Biochemist: One arginine on the target meets every helix of this minibinder. What are we looking at?

Structural biologist: A mostly helical, arginine-rich patch of human ankyrin repeat domain-containing protein 22, facing a three-helix binder of 72 residues. Every structure and effect on binding here is computed, not measured.

Biochemist: The target sequence is: MGILYSEPICQAAYQNDFGQVWRWVKEDSSYANVQDGFNGDTPLICACRRGHVRIVSFLLRRNANVNLKNQKERTCLHYAVKKKFTFIDYLLIILLMPVLLIGYFLMVSKTKQNEALVRMLLDAGVEVNATDCYGCTALHYACEMKNQSLIPLLLEARADPTIKNKHGESSLDIARRLKFSQIELMLRKAL

The starting binder is: DQFLRAARTRVGIAGGSKEDKIKVLKEVYKEQKKAYKQDIKANAKDDAIVQDLKAELKEMKADYKAYMKELQ

Predicted complex (target, then binder):
Amino acid sequence: MGILYSEPICQAAYQNDFGQVWRWVKEDSSYANVQDGFNGDTPLICACRRGHVRIVSFLLRRNANVNLKNQKERTCLHYAVKKKFTFIDYLLIILLMPVLLIGYFLMVSKTKQNEALVRMLLDAGVEVNATDCYGCTALHYACEMKNQSLIPLLLEARADPTIKNKHGESSLDIARRLKFSQIELMLRKAL
Amino acid sequence: DQFLRAARTRVGIAGGSKEDKIKVLKEVYKEQKKAYKQDIKANAKDDAIVQDLKAELKEMKADYKAYMKELQ
């Protein structure tokens, strides 16, 4: 069930324990920016990995630094964009699809939550073009995962689709290689 | 403050008339007010958390009023 953290606030943020995150930050506000000893994650990164929007919102209200990088040189934006539906999410969507389209509404609700998370980070001033240890921006990962809903948000915040990663590919190159024509069109229009 | 940072970012992107900027500011305020109310409801059994969140919401409301005056 996931990652073990050495810092209690990081573990609480990962496990969606709002009360414990609140208590650690209340005790010492610097805990909002602590970097975990095992992987360098901040509480904000931990919450973004799991999409815990309320914890992310709280940490941002307490002026958590959105631009801190973990050991892979990734910011919270990288993880917010990389987040996938869990196995349980897929199971519920599939099982509830024939029940008055409840599965469809659940899928739309989860997509809207992912968009809200990313918009919240962008509003807080995250560096949209920050690169990780592979030279990848959040836009690289959005393209690779075919995430058409997040790409307009990143482009609105001036994500640069021409930045090349350490394999020599830009986000535009990725869209072309994977033959995602609608994404390629979106990226070309932003040039 | 996080509210003011988010508001200035979104108002700056909006551009255009004062009316467009005021509309965007109202939207940001509504979004964050809703988030506070949801957090207060989710933590209703812990009075210390509720009191802290209500105090933060009160400060945000003051910041909103001040920024609204600045735009007008």
């Amino acid at each position: 069930m996931g990652i073990l953290y050495s810092e209690p606030i990081c573990q609480a943020a990962y496990q969606n324990d709002f009360g414990q995150v609140w208590r650690w930050v209340k005790e010492d506000s610097s805990y909002a920016n602590v970097q975990d000893g095992f992987n360098g994650d901040t509480p904000l990164i931990c919450a973004c990995r799991r999409g815990h929007v309320r914890i992310v919102s709280f940490l941002l209200r307490r002026n958590a630094n959105v631009n801190l990088k973990n050991q892979k040189e990734r910011t919270c934006l990288h993880y917010a964009v990389k987040k996938k539906f869990t196995f349980i999410d897929y199971l519920l969507i599939i099982l509830l699809m024939p029940v008055l389209l409840i599965g469809y509404f659940l899928m739309v609700s989860k997509t809207k939550q992912n968009e809200a998370l990313v918009r919240m980070l962008l509003d807080a001033g995250v560096e949209v073009n920050a690169t990780d240890c592979y030279g990848c921006t959040a836009l690289h990962y959005a393209c690779e995962m075919k995430n058409q809903s997040l790409i307009p948000l990143l482009l609105e915040a001036r994500a640069d689709p021409t930045i090349k990663n350490k394999h020599g590919e830009s986000s535009l190159d990725i869209a072309r290689r994977l033959k995602f024509s609608q994404i390629e069109l979106m990226l070309r229009k932003a040039l | 403050d996080q509210f003011l940072r988010a508001a200035r970012t979104r108002v700056g992107i909006a551009g255009g008339s004062k009316e467009d900027k005021i509309k965007v500011l109202k939207e940001v305020y509504k979004e964050q007010k809703k988030a506070y109310k949801q957090d207060i409801k989710a933590n209703a059994k812990d009075d210390a958390i509720v009191q802290d969140l209500k105090a933060e919401l009160k400060e945000m409301k003051a910041d909103y009023k001040a920024y609204m005056k600045e735009l007008q």

Each mutant is compared with the best design so far, the reference. What does R5K do?

Structural biologist: It is predicted to bind more weakly. Arg5, in the binder's first helix, rests against target Ala124. Lysine keeps the charge, yet the binder can no longer be placed reliably, so arginine's reach or shape may matter.

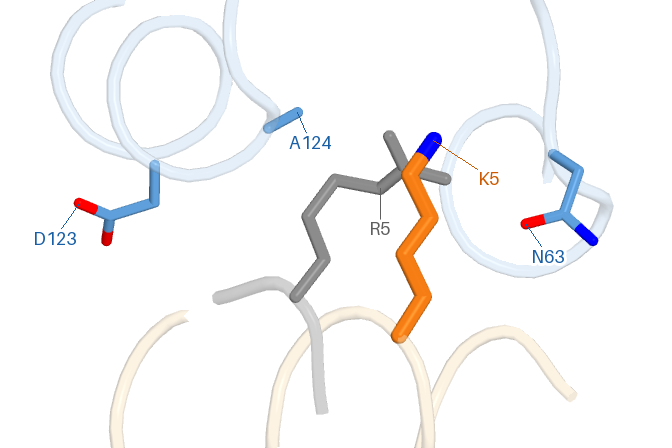
R5K near target Asn63, Asp123 and Ala124, with the old side chain gray, the new one orange and target residues blue. In every panel, a dashed line is a polar contact in that particular model; the discussion ignores those that don't recur across predictions.

Biochemist: And Y36D, in the second helix?

Structural biologist: A predicted loss. Tyr36 lies against target Arg61, that central arginine, and hydrogen-bonds to it. Aspartate offers a complementary charge but gives no dependable pose, perhaps because it lacks nonpolar bulk.

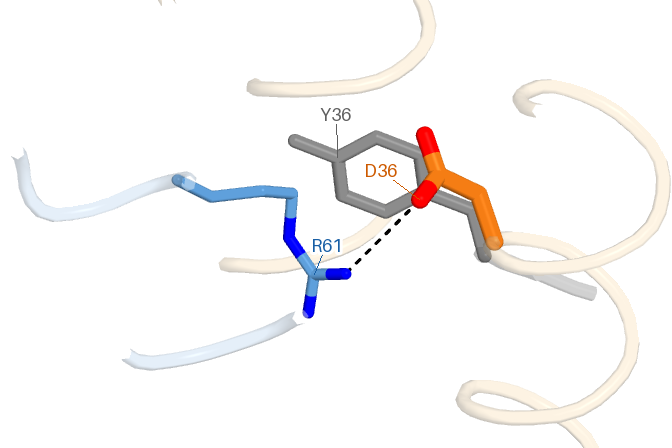
Y36D beside target Arg61.

Biochemist: What about Q2I, near the amino terminus?

Structural biologist: Predicted binding is about the same, so Gln2 stays. Isoleucine keeps glutamine's contacts with target Leu60 and Arg61 and adds Ala124. Elsewhere, binder Ile13 reaches target Glu156, while binder Arg10 loses its packing against target Asp123.

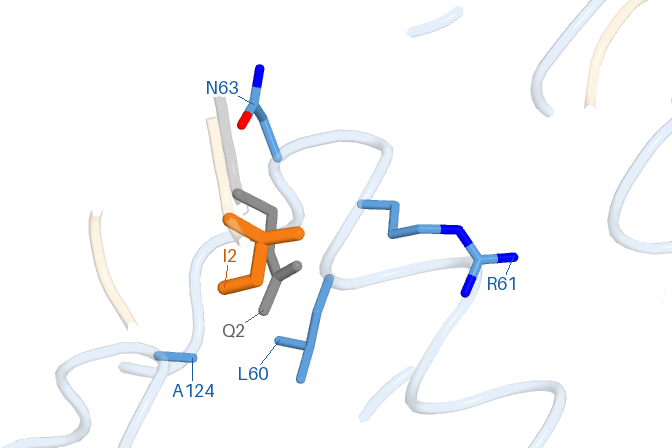
Q2I with target Leu60, Arg61, Asn63 and Ala124.

Biochemist: How does N43D fare?

Structural biologist: Weaker binding is predicted. Asn43, in the second helix, touches target Phe18, and with aspartate the docking becomes uncertain. A charge may be unwelcome beside that aromatic ring.

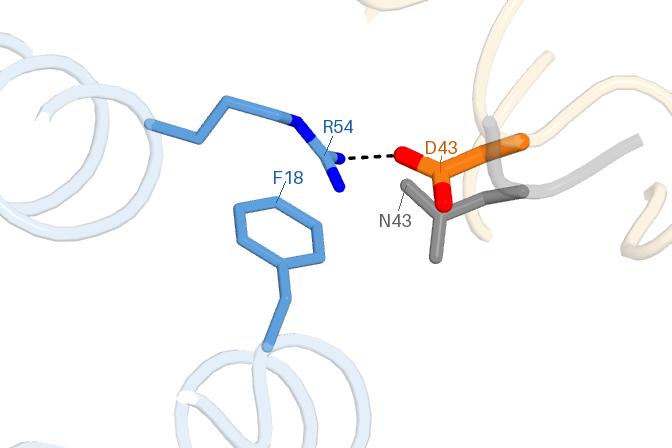
N43D near target Phe18 and Arg54.

Biochemist: And next door, A42Q?

Structural biologist: Essentially no predicted change. Alanine only grazes target Arg54, whereas glutamine lies along it and forms a hydrogen bond. Other contacts shift too, with binder Arg5 leaving target Ala124, and the substitution is not kept.

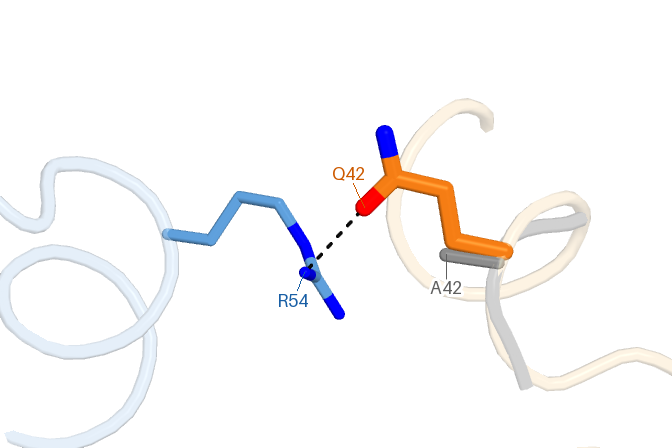
A42Q beside target Arg54.

Biochemist: What happens with R10M/I49E?

Structural biologist: The pair is predicted to bind more weakly. Arg10, in the first helix, forms a salt bridge with target Asp123, and Ile49, in the third, sits against target Trp22. The mutant has no trustworthy placement. Removing the bridge or charging a hydrophobic contact could each be responsible.

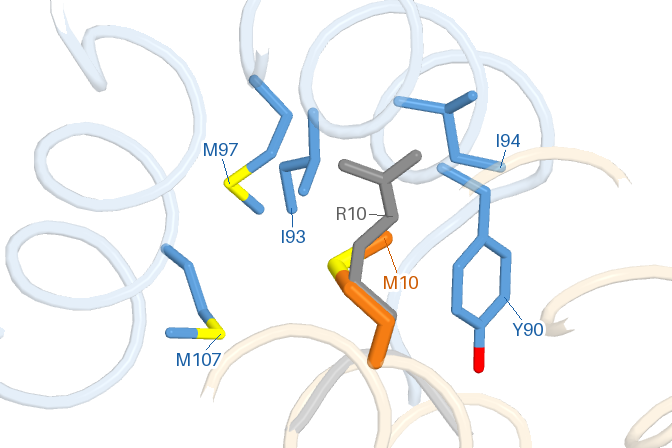
R10M, with the old binder laid onto the new pose, and target Tyr90, Ile93, Ile94, Met97 and Met107.

Biochemist: D39E adds just a methylene. What follows?

Structural biologist: A predicted loss. Asp39, in the second helix, pairs with target Arg61, and with glutamate the complex is poorly defined. The longer side chain may fit badly among these particular neighbours.

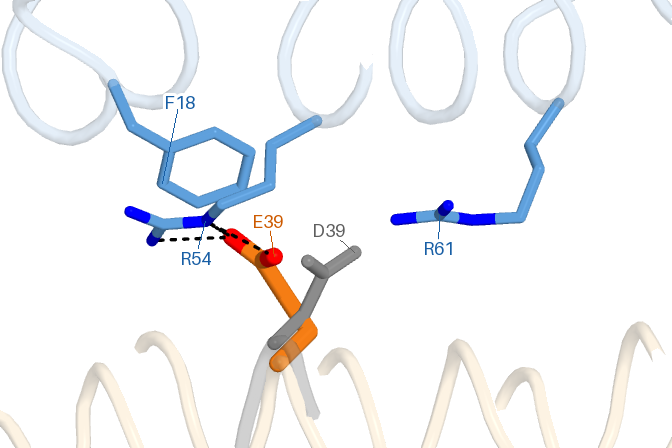
D39E with target Phe18, Arg54 and Arg61.

Biochemist: What about D46F, in the loop before the third helix?

Structural biologist: That mutant is expected to bind more weakly. Phenylalanine cannot reproduce aspartate's salt bridge to target Arg23, which may be why no convincing arrangement emerges.

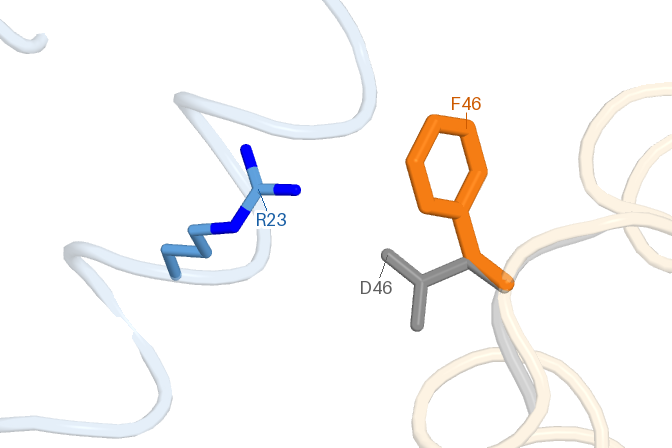
D46F beside target Arg23.

Biochemist: Binder Arg10 lies near a like charge, target Arg119. What does R10Y give?

Structural biologist: A predicted loss, with the binder's position left in doubt. Tyrosine removes that repulsion but also the salt bridge to target Asp123. I infer that the attraction is worth more than the repulsion costs.

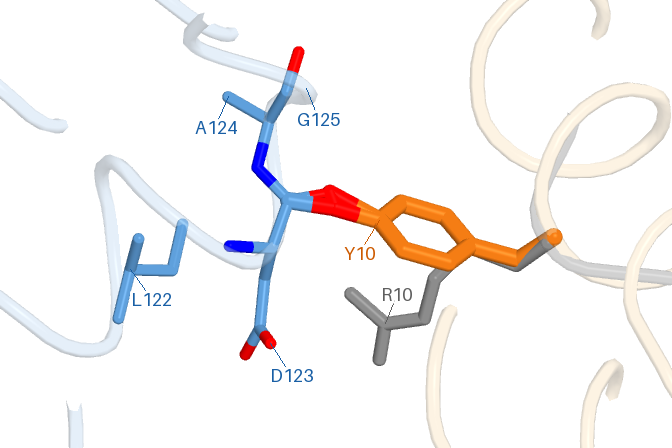
R10Y, with the old binder laid onto the new pose, and target Leu122, Asp123, Ala124 and Gly125.

Biochemist: And Y36L?

Structural biologist: It is predicted to bind more tightly and becomes the reference. Leucine gives up tyrosine's hydrogen bond and only brushes target Arg61. Meanwhile binder Glu56 settles against that arginine, and binder Thr9 hydrogen-bonds to the backbone of target Asp123. Given the aspartate result, a compact hydrophobic residue may suit this position by letting its neighbours seat better.

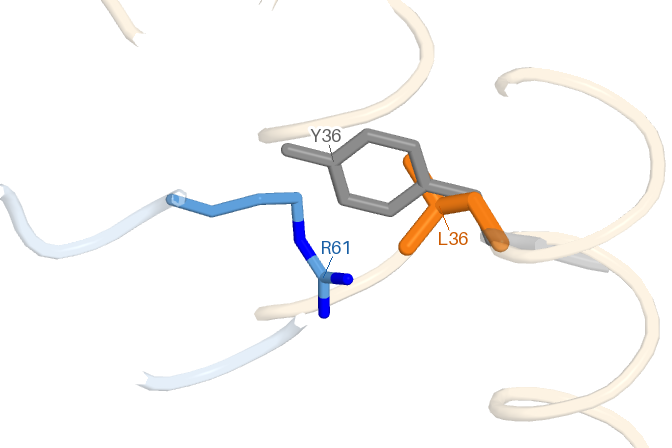
Y36L beside target Arg61.

Biochemist: What does T9Y do on that background?

Structural biologist: It brings a predicted gain and is carried forward with Leu36. Threonine's hydrogen bond gives way to tyrosine packing against target Asp123. Binder Ile13 also meets target Glu156, although binder Arg5 loses a hydrogen bond to target Asn63. The broad ring plausibly covers this part of the site better.

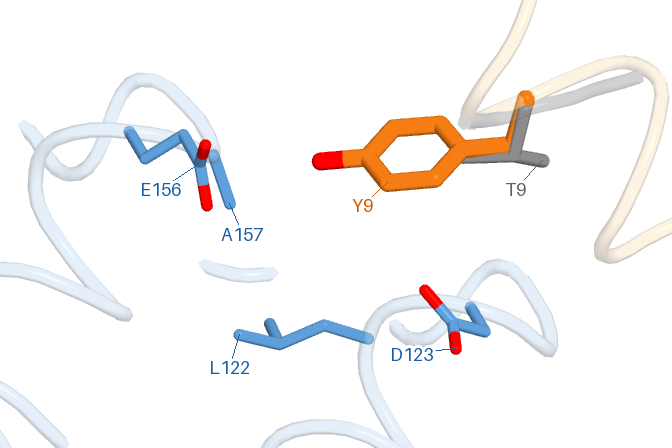
T9Y with target Leu122, Asp123, Glu156 and Ala157.

Biochemist: How about E56Q, in the third helix?

Structural biologist: A slight predicted loss. Glu56 forms salt bridges with target Arg61 and Arg62, whereas neutral glutamine only hydrogen-bonds to Arg61. The bridge from binder Asp46 to target Arg23 also disappears.

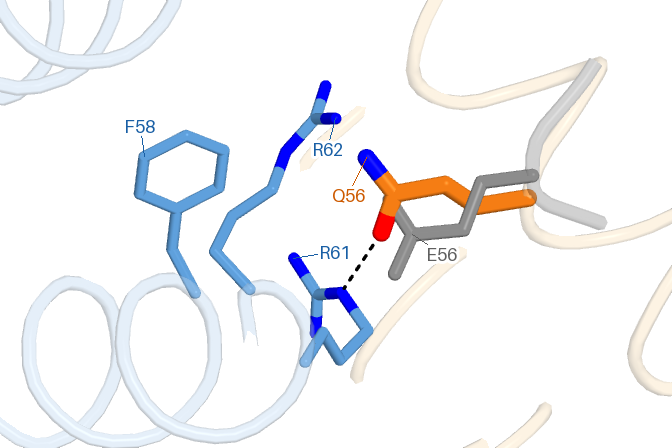
E56Q near target Phe58, Arg61 and Arg62.

Biochemist: And E56W?

Structural biologist: It is predicted to bind more weakly. Tryptophan leans on target Phe58 and Arg61 but cannot pair charges. Binder Asp39 loses its bridge to Arg61, and binder Asp52 trades target Lys26 for Arg61. Both substitutions suggest that position 56 benefits from negative charge.

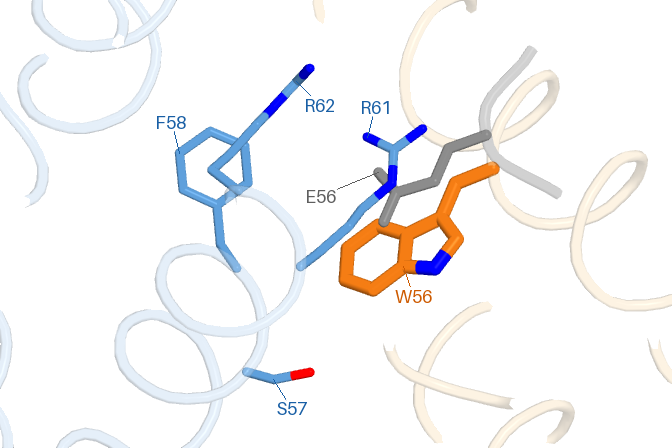
E56W with target Ser57, Phe58, Arg61 and Arg62.

Biochemist: What comes of D39Y/D52Q?

Structural biologist: A large predicted loss. In the reference, Asp39 pairs with target Arg61, while Asp52 bridges to target Lys26 and Arg62 and hydrogen-bonds to Trp22. The mutant finds no reliable pose. Withdrawing acids from such a basic surface is a likely cause, though their shares cannot be separated.

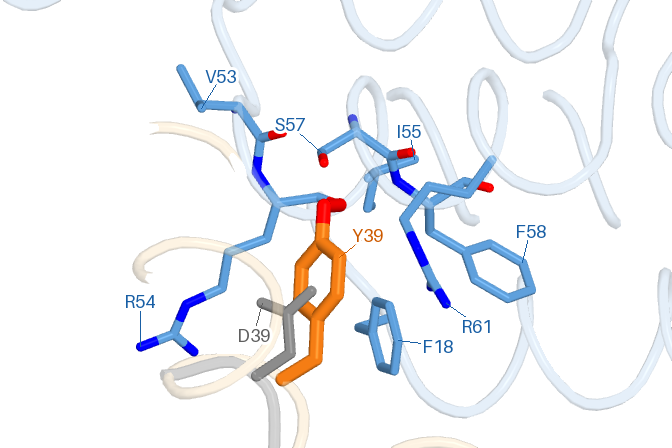
D39Y among target residues including Phe18, Arg54, Phe58 and Arg61.

Biochemist: And Q2H/D39E?

Structural biologist: This mutant is predicted to bind slightly more tightly, making it the reference. His2 keeps contact with target Leu60 and Arg61 but lets go of Ala124. Glu39 moves its salt bridge from target Arg61 to Arg54 and touches Phe18, while binder Leu36 closes against Arg61. D39E alone is unfavorable in the starting design, so context may matter, but neither substitution can take the credit by itself.

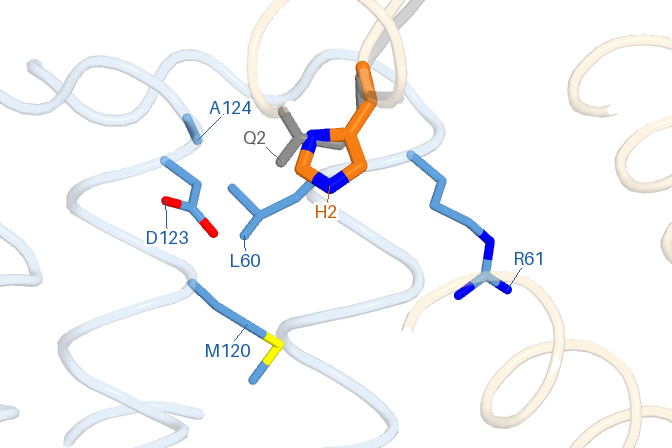
Q2H with target Leu60, Arg61, Met120, Asp123 and Ala124.

Biochemist: What does A42N do?

Structural biologist: Predicted binding hardly moves, and Ala42 stays. Asparagine makes fuller contact with target Arg54, but binder Asp46 loses its bridge to target Arg23. As with glutamine, extra contact here brings no clear benefit.

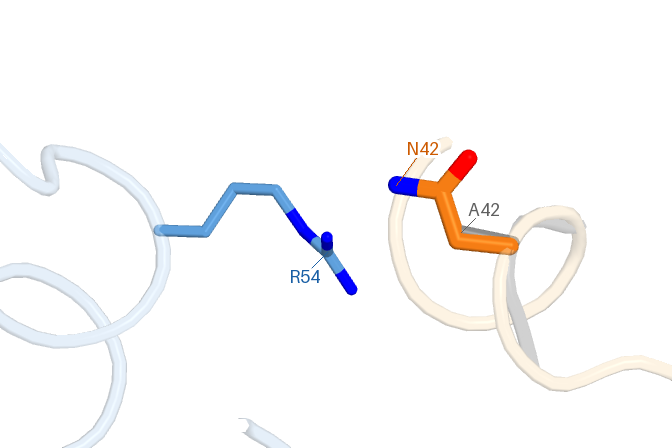
A42N beside target Arg54.

Biochemist: Which design is best overall?

Structural biologist: The one carrying Q2H/T9Y/Y36L/D39E. It is predicted to bind far more tightly than the start, though confidence in its modelled interface is only moderate.

Its sequence is: DHFLRAARYRVGIAGGSKEDKIKVLKEVYKEQKKALKQEIKANAKDDAIVQDLKAELKEMKADYKAYMKELQ

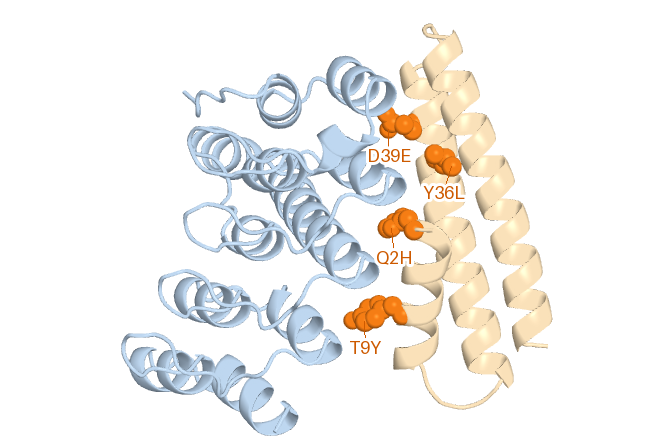
The whole final complex, with the target pale blue, the binder pale orange and side chains that differ from the start as orange spheres.

Biochemist: So what does this target want from a binder?

Structural biologist: The predictions favor acids facing its basic residues: binder Glu39 toward target Arg54, Asp46 toward Arg23, Asp52 toward Lys26 and Arg62, and Glu56 toward Arg61 and Arg62. Around target Asp123 and Ala124, they favor arginines at binder positions 5 and 10 and tyrosine at 9. Beside target Arg61, leucine at binder position 36 does better than tyrosine or aspartate. The target's aromatics are covered too, Phe18 by neutral binder Asn43 and Trp22 by hydrophobic binder Ile49, though the latter is never changed alone.

Binder positions 2 and 42 appear tolerant. The predictions argue against replacing the interface acids with neutral or aromatic side chains, putting aspartate at 36 or 43, or giving up arginine at 5 or 10.